# Shaping a nanobody against a nuclear transport factor 2 family protein

An arginine projects from a strand of the target, offering a binder both a positive charge and a long side chain to lean on. Beside it lie a phenylalanine and a loop carrying a lysine and a serine. The target is a nuclear transport factor 2 family protein from Emcibacter, or possibly one domain of it.

Target sequence: MTIMTDKNLTETLVALEHRLLEAGATACAATFAELLHDDFVEIGKSGRRFVKSDFPEALSGPAPAVSLSDPELRPVTDTLALLLYTTTVTGRDGHIASQARRSSLWQLTDGRWQMIFHQGTPAGIT

Starting nanobody: EVKLVESGGGLVQPGGSLRLSCAASGSNVIFSLMGWYRQTPGKQRDLVADIKISGSTNYGDSVKGRFTISRDNTKNTVYLQMNSLKPEDTAVYYCYGEAQLSTFYWGQGTQVTVSS

The two are predicted to dock like this:
């Protein structure tokens, strides 16, 4: 089994992360159903554990302004990859409203990458 | 842009009650979790209570049995009914919301003062 190049896989997973972050703006409930593994777990900033069914159908409306930076891919196996990155929410005046350092675990199953774990840690809160 | 706006804080005697509310406005962001934290000067924000969109609740040990959290998903609003208030409950109370992929938001805070 051959692993994709790190650059190609990084770009692929970052694009999937953007689709999840923007799901509310597209009013596309299928995005969570497609991209989250059935065993998906998220540990929230609150410490609460969330599962796939905790994410209802997307609402219509503008997405929050979230940017993703500094992606770092760590392949674990041919079918399992850890992605590390930073998200930034910027206010209307250009000030940083919030930041988080994030880790996501992605699993390749039947030719599809699905997120099985996510956790974000607040950083530099203003 | 998403805004969380708290209301209902104020001054109350020990043993009294207050009801806090927090409304989300701005972008149509689905909050998987809404809740309340409180902070006294020089300390970190402590969990008071939170509630999932499903209705599943969690409470801090010091408020269990005295405070009740609820939410109205059609209004994107969370409420905190605070009964049997004690001087130790004096703090700034912050509304908190968490959305997909742990995107999180804080309100500006509302002062609650319990004094005799």
């Amino acid at each position: 089994m051959t692993i994709m190049t790190d650059k190609n896989l990084t770009e692929t997973l970052v694009a999937l992360e953007h689709r999840l972050l923007e799901a509310g703006a597209t009013a596309c409930a299928a995005t969570f159903a497609e991209l989250l593994h059935d065993d998906f777990v998220e540990i929230g900033k609150s410490g609460r554990r969330f599962v796939k069914s905790d994410f209802p159908e997307a609402l219509s409306g503008p997405a929050p302004a979230v940017s993703l930076s500094d992606p770092e891919l760590r392949p674990v196996t041919d079918t399992l990859a850890l992605l590390l990155y930073t998200t930034t929410v910027t206010g209307r005046d250009g000030h940083i409203a919030s930041q988080a350092r994030r880790s996501s675990l992605w699993q390749l199953t039947d030719g599809r990458w699905q997120m099985i774990f996510h956790q974000g840690t607040p950083a530099g809160i203003t | 842009e998403v805004k969380l706006v708290e209301s209902g804080g104020g001054l109350v005697q020990p043993g009294g009650s207050l009801r806090l509310s927090c409304a989300a406005s701005g972008s149509n962001v689905i909050f998987s979790l809404m809740g309340w934290y409180r902070q006294t000067p020089g300390k970190q924000r402590d969990l008071v209570a939170d509630i999932k969109i499903s209705g599943s609740t969690n409470y801090g040990d010091s408020v269990k049995g005295r405070f009740t959290i609820s939410r109205d998903n059609t209004k994107n609003t969370v409420y905190l009914q605070m009964n049997s208030l004690k001087p130790e409950d004096t703090a700034v109370y912050y509304c908190y919301g968490e959305a997909q992929l742990s995107t999180f938001y804080w309100g500006q805070g509302t002062q609650v003062t319990v004094s005799s």

All structures and binding effects described here come from prediction, and none has been measured. Residues are numbered sequentially along each chain, without an antibody numbering scheme. Each round alters the baseline, the best design so far, mainly in its binding loops, CDR1 to CDR3.

## CDR2 and the target's Arg48

Round 1 changes binder aspartate 50 to glutamate. The aspartate lies against target Arg48 and forms a salt bridge with it. The change is predicted to be strongly deleterious and is dropped. No reliable binding pose emerges. Since the charge is preserved, the likely problem is reach: an extra methylene may push the carboxylate out of position.

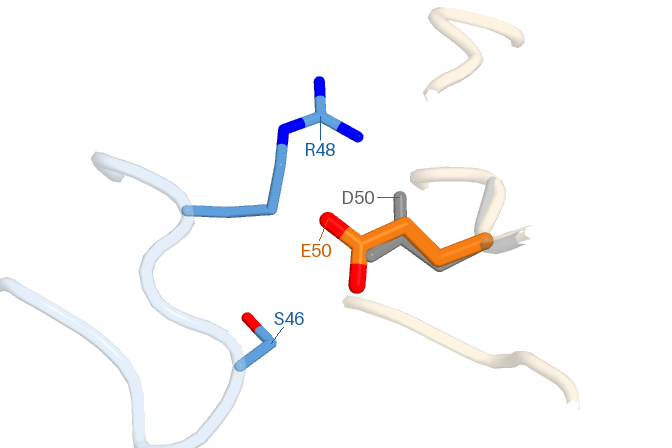
Aspartate 50 to glutamate, laid onto the earlier pose, with the old side chain gray, the new one orange and target Ser46 and Arg48 blue. Dashes in these pictures mark polar contacts in a single prediction; some don't hold up in repeat predictions, and the text doesn't count them.

Binder Asn58 also rests against Arg48, and round 2 changes asparagine 58 to glycine. The variant scores level with the baseline, which stays. Glycine only grazes the arginine, suggesting that the asparagine's packing contributes little.

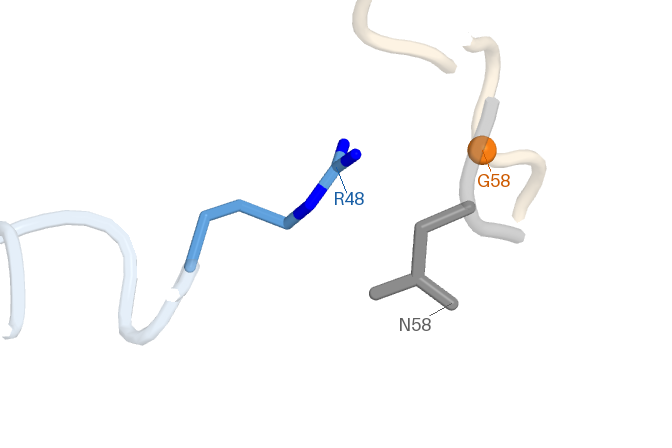
Asparagine 58 to glycine, beside target Arg48.

## CDR3 and the edge of CDR1

Round 3 changes binder glutamate 98 to valine. The glutamate sits against target Gly44 and Lys45, hydrogen bonding to the backbone of Lys45 and Ser46 and to the serine's side chain. This variant scores far below the baseline and is discarded. It cannot be placed on the target with confidence, plausibly because a short, nonpolar side chain cannot replace those hydrogen bonds.

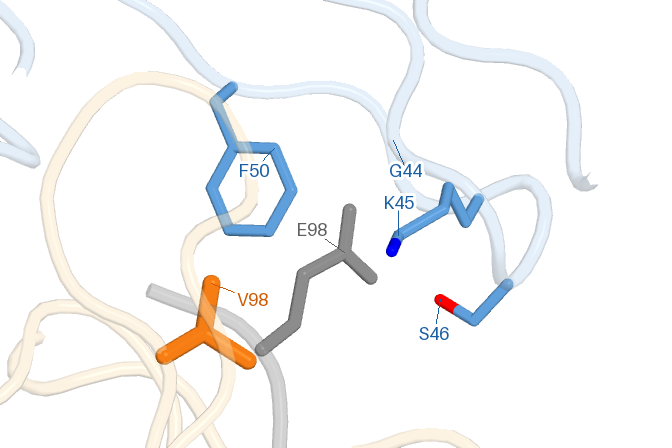
Glutamate 98 to valine, with target Gly44, Lys45, Ser46 and Phe50.

Round 4 pairs glutamine 100 to methionine with threonine 103 to asparagine. Binder Gln100 touches target Phe32 and Phe55 and hydrogen bonds to the Leu21 backbone, while Thr103 brushes target Leu21 and Arg102. The pair is predicted to be neutral and is not kept. Methionine settles among target Leu20, Phe32, Leu36 and Phe55, and asparagine hydrogen bonds to Arg102. These gains may simply offset the lost backbone bond.

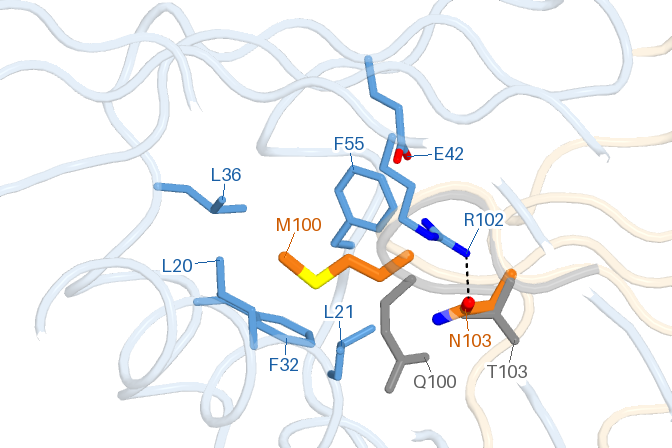
Glutamine 100 to methionine and threonine 103 to asparagine, with target Leu20, Phe32, Leu36, Phe55 and Arg102.

In round 5, serine 27 to threonine alters a binder residue that only just reaches target Pro62. It scores about the same, so serine stays. Threonine skims target Pro62 and Pro64, probably too lightly for its added methyl group to matter.

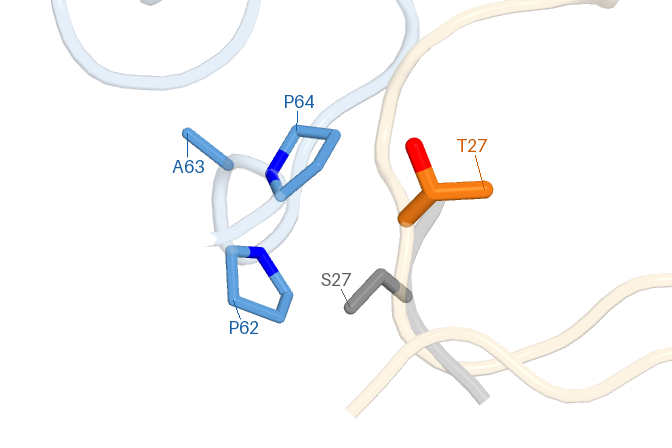
Serine 27 to threonine, near target Pro62, Ala63 and Pro64.

Round 6 changes binder threonine 103 to serine, revisiting the faint contacts with target Leu21 and Arg102. The predicted effect is neutral, and the baseline stands. Serine makes no lasting contact, which suggests that the threonine offers little to lose.

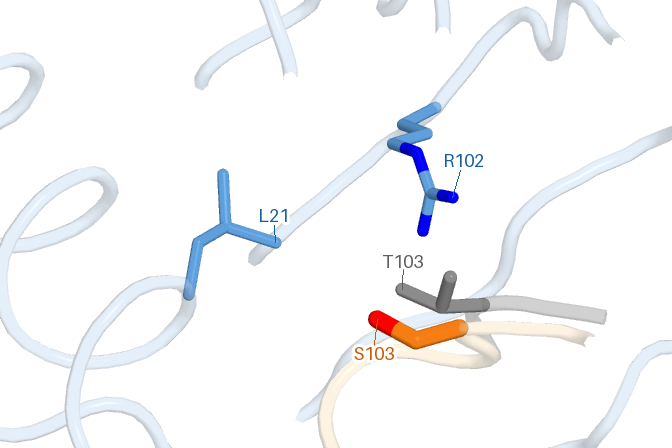
Threonine 103 to serine, near target Leu21 and Arg102.

Round 7 combines serine 27 to leucine with leucine 101 to methionine. Binder Ser27 is peripheral, whereas Leu101 nestles against target Leu20, Leu21, Met115 and His118, its backbone hydrogen bonding to Glu42 and Arg102. The combination is predicted to be strongly deleterious and is dropped. There is no trustworthy pose to inspect. Losing leucine's branched shape in a snug site is a plausible cause, but neither change is tested alone.

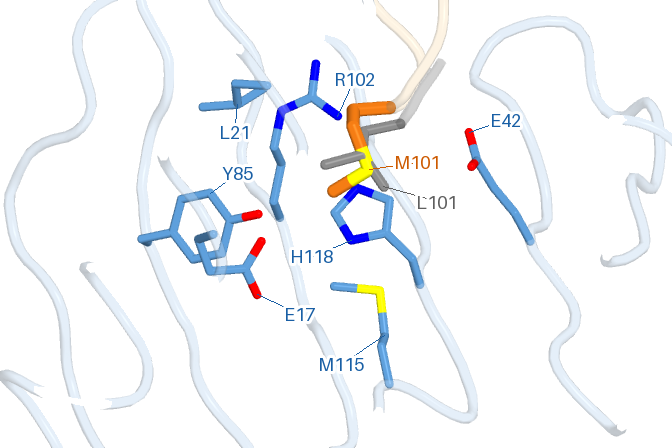
Leucine 101 to methionine, with target Leu21, Glu42, Arg102, Met115 and His118.

## The target's Pro62 and Lys45 loops

Round 8 changes alanine 99 to arginine, at a binder position with no consistent target contact. The variant scores above the baseline and replaces it. Arginine hydrogen bonds to the backbone of target Pro62, and its long reach probably helps by engaging a loop that alanine cannot.

Neighboring contacts adjust too. Binder Ser102 gains a hydrogen bond to the target's Lys45 backbone, Thr103 meets target Pro64, and Phe104 meets target Ser46. Binder Glu98 and Gln100 lose their bonds to the backbones of Ser46 and Leu21, respectively.

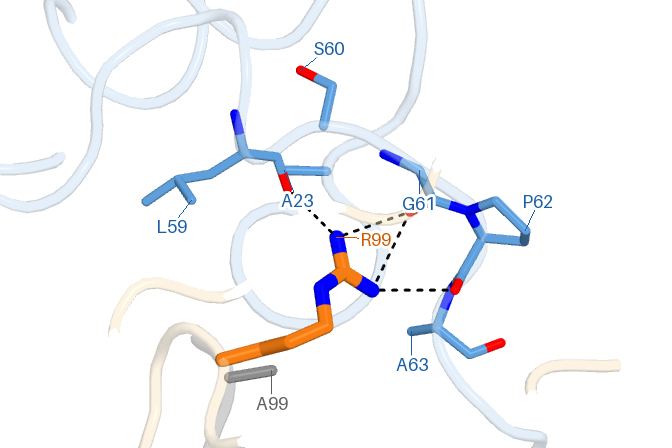
Alanine 99 to arginine, with target Ala23 and the stretch from Leu59 to Ala63.

Round 9 makes two binder changes, glutamate 98 to tyrosine and tyrosine 105 to glycine. Glu98 now touches target Gly44 and Phe50 and hydrogen bonds to Ser46 and the Lys45 backbone, while Tyr105 grazes target Pro62 and Pro64. The pair scores far below the baseline and is set aside. Tyr98 touches Phe50 and bonds to target Glu42 instead, and Gly105 makes no stable contact. As with valine, losing the bonds to the Lys45 loop may be costly, although a flexible glycine could also unsettle CDR3.

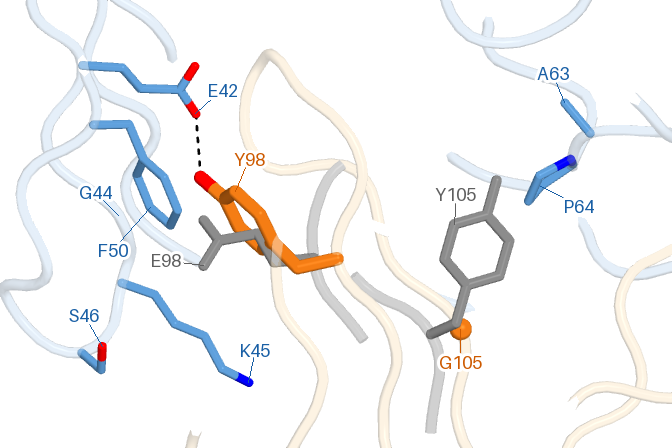
Glutamate 98 to tyrosine and tyrosine 105 to glycine, with target Glu42, Lys45, Ser46, Phe50 and Pro64.

Binder Val29 rests on target Pro62, and round 10 changes valine 29 to phenylalanine. This is predicted to be deleterious, so valine remains. The ring lies against target Leu59, while binder Ile30 loses that residue, Ser32 loses target Phe55, and Ser102 loses its bond to Lys45. The bulkier side chain seems to displace its neighbors.

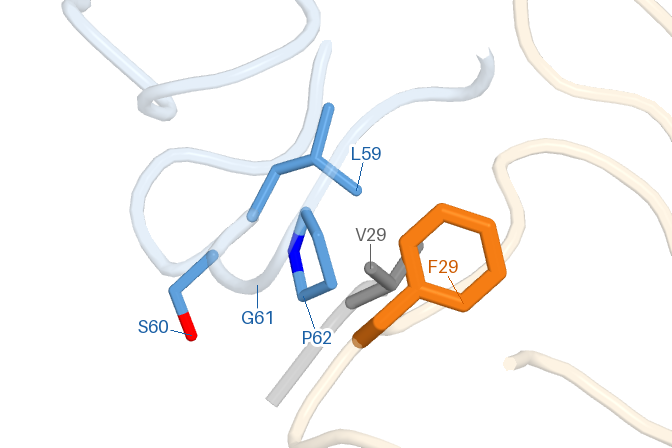
Valine 29 to phenylalanine, along target Leu59 to Pro62.

Round 11 joins tyrosine 96 to threonine with phenylalanine 104 to glutamate. Binder Tyr96 lightly touches target Ser46, and Phe104 lies across Lys45 and Ser46. The result is predicted to be neutral, and neither change is kept. Thr96 has no persistent contact, and Glu104 touches Lys45 without forming a salt bridge. Binder Ser102 gains a hydrogen bond to target Glu42, but Glu98 now sits near that same acid, so gains and penalties may cancel.

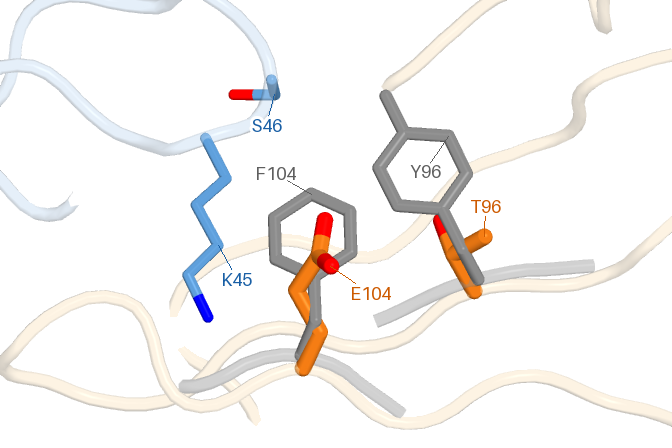
Tyrosine 96 to threonine and phenylalanine 104 to glutamate, beside target Lys45 and Ser46.

## The target's aromatic patch and Arg102

Round 12 combines glutamine 100 to methionine with threonine 103 to aspartate. In this baseline, binder Gln100 touches target Phe32 and Phe55 and bonds to the Leu20 backbone, while Thr103 rests on target Pro64. The pair is predicted to be beneficial and joins Arg99 in the new baseline.

The pose shifts. Met100 lies against target Phe40, Phe50, Asp54 and Phe55, a largely aromatic setting suited to a flexible, nonpolar side chain. Asp103 forms salt bridges with target Lys45 and Arg102 and hydrogen bonds to target Ser98. The neutral pairing of methionine with asparagine in round 4 hints that the charge matters, but the baselines differ, so neither change can take sole credit.

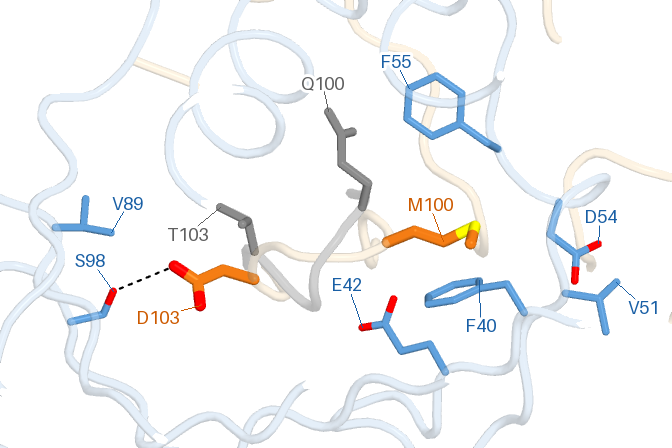
Glutamine 100 to methionine and threonine 103 to aspartate, with target Phe40, Glu42, Asp54, Phe55 and Ser98.

## CDR1 along the target's Pro56 to Pro62 stretch

Round 13 changes binder glycine 26 to leucine and isoleucine 30 to leucine. Gly26 skims target Pro62, and Ile30 touches target Pro56 and Leu59. The variant scores on a par with the baseline and is not adopted. Leu26 still scarcely reaches Pro62, while Leu30 contacts target Glu57 and Leu59 and makes a backbone-to-backbone hydrogen bond with Glu57. This stretch appears to accept alternative arrangements about equally well.

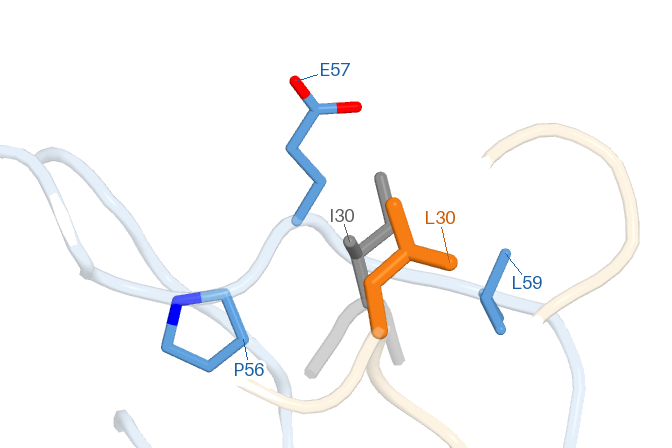
Isoleucine 30 to leucine, with target Pro56, Glu57 and Leu59.

In round 14, the change is asparagine 28 to threonine. Binder Asn28 lies against target Leu59 and Ser60 and hydrogen bonds to the Ser60 backbone. The prediction is neutral, leaving the baseline in place. Threonine bonds to the backbones of target Ser60 and Gly61 but gives up the packing, apparently an even trade.

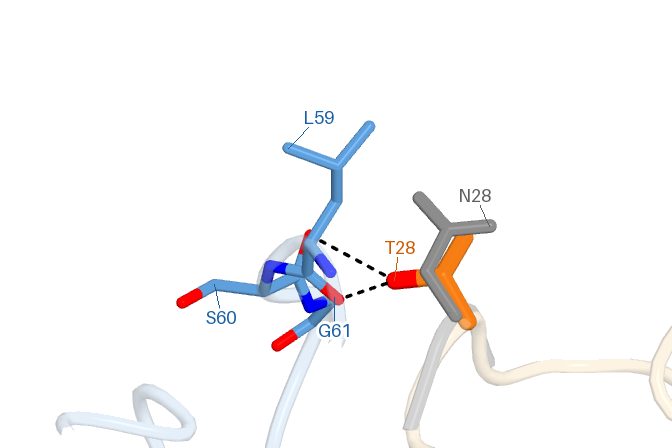
Asparagine 28 to threonine, with target Leu59, Ser60 and Gly61.

## The target's surface from Lys45 to Arg48

Round 15 changes binder phenylalanine 104 to leucine, replacing a ring that touches target Lys45 and Pro122. The variant scores above the baseline and is carried forward. Leucine lies against target Lys45 and Ser46, while binder Tyr96 loses its contacts with Ser46 and Asp103 loses its bond to target Ser98. The contacts alone do not explain the gain, though a smaller nonpolar side chain may fit the shifted pose more easily.

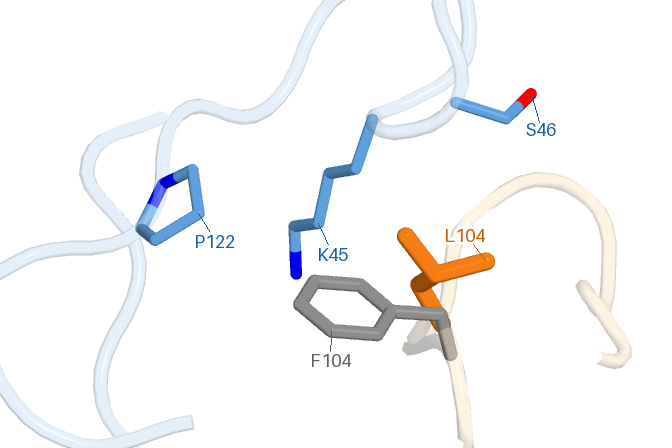
Phenylalanine 104 to leucine, with target Lys45, Ser46 and Pro122.

Round 16 changes binder aspartate 50 to tyrosine, where the aspartate still forms its salt bridge with target Arg48. The change is predicted to be deleterious, and aspartate stays. Tyrosine leans on the arginine but cannot pair with its charge, and a new hydrogen bond from binder Tyr37 to Arg48 apparently fails to compensate. Together with round 1, this suggests that position 50 needs both negative charge and short reach.

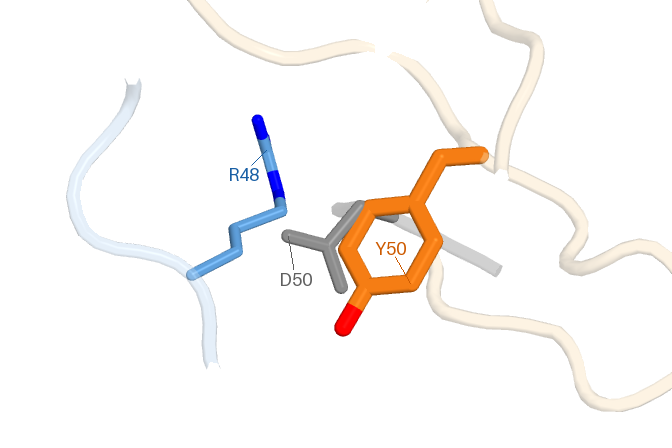
Aspartate 50 to tyrosine, beside target Arg48.

## The interface as a whole

The best design is the baseline from round 15, which carries alanine 99 to arginine, glutamine 100 to methionine, threonine 103 to aspartate and phenylalanine 104 to leucine. It scores far above the starting nanobody, and its interface is predicted with confidence.

Final nanobody: EVKLVESGGGLVQPGGSLRLSCAASGSNVIFSLMGWYRQTPGKQRDLVADIKISGSTNYGDSVKGRFTISRDNTKNTVYLQMNSLKPEDTAVYYCYGERMLSDLYWGQGTQVTVSS

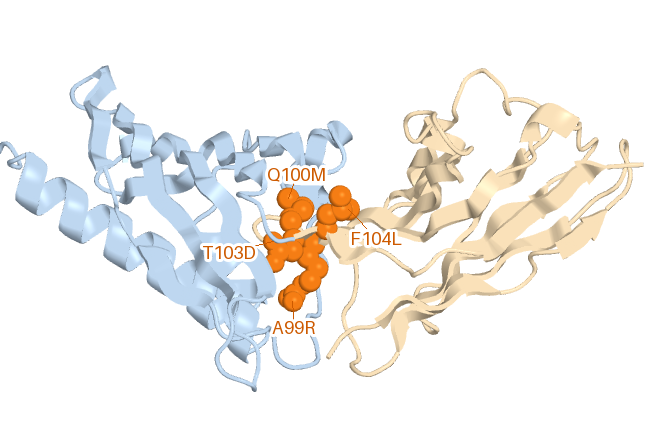
The final complex, with the target pale blue, the binder pale orange and the side chains that differ from the start as orange spheres.

The predictions favor a binder that combines precisely placed acids with nonpolar packing. A short acid at binder position 50 pairs with target Arg48, and glutamate at 98 hydrogen bonds to the loop bearing Lys45 and Ser46. Binder Lys52 meets target Asp54 in a further salt bridge, though no round tests it.

In CDR3, the predictions favor methionine at 100 against the target's phenylalanines together with aspartate at 103 between target Lys45 and Arg102. Leucine at 101 lies against target Phe32, Phe40 and His118, and leucine is preferred to phenylalanine at 104. Arginine is preferred to alanine at 99, although its bond to Pro62 is not among the final model's main contacts.

The changes to avoid, on these predictions, are lengthening or neutralizing the acid at 50, removing the loop-binding carboxylate at 98, and placing a bulky ring at 29. Replacing Leu101 also deserves caution, though that evidence comes from a paired change. Modest changes elsewhere along CDR1 are predicted to make little difference.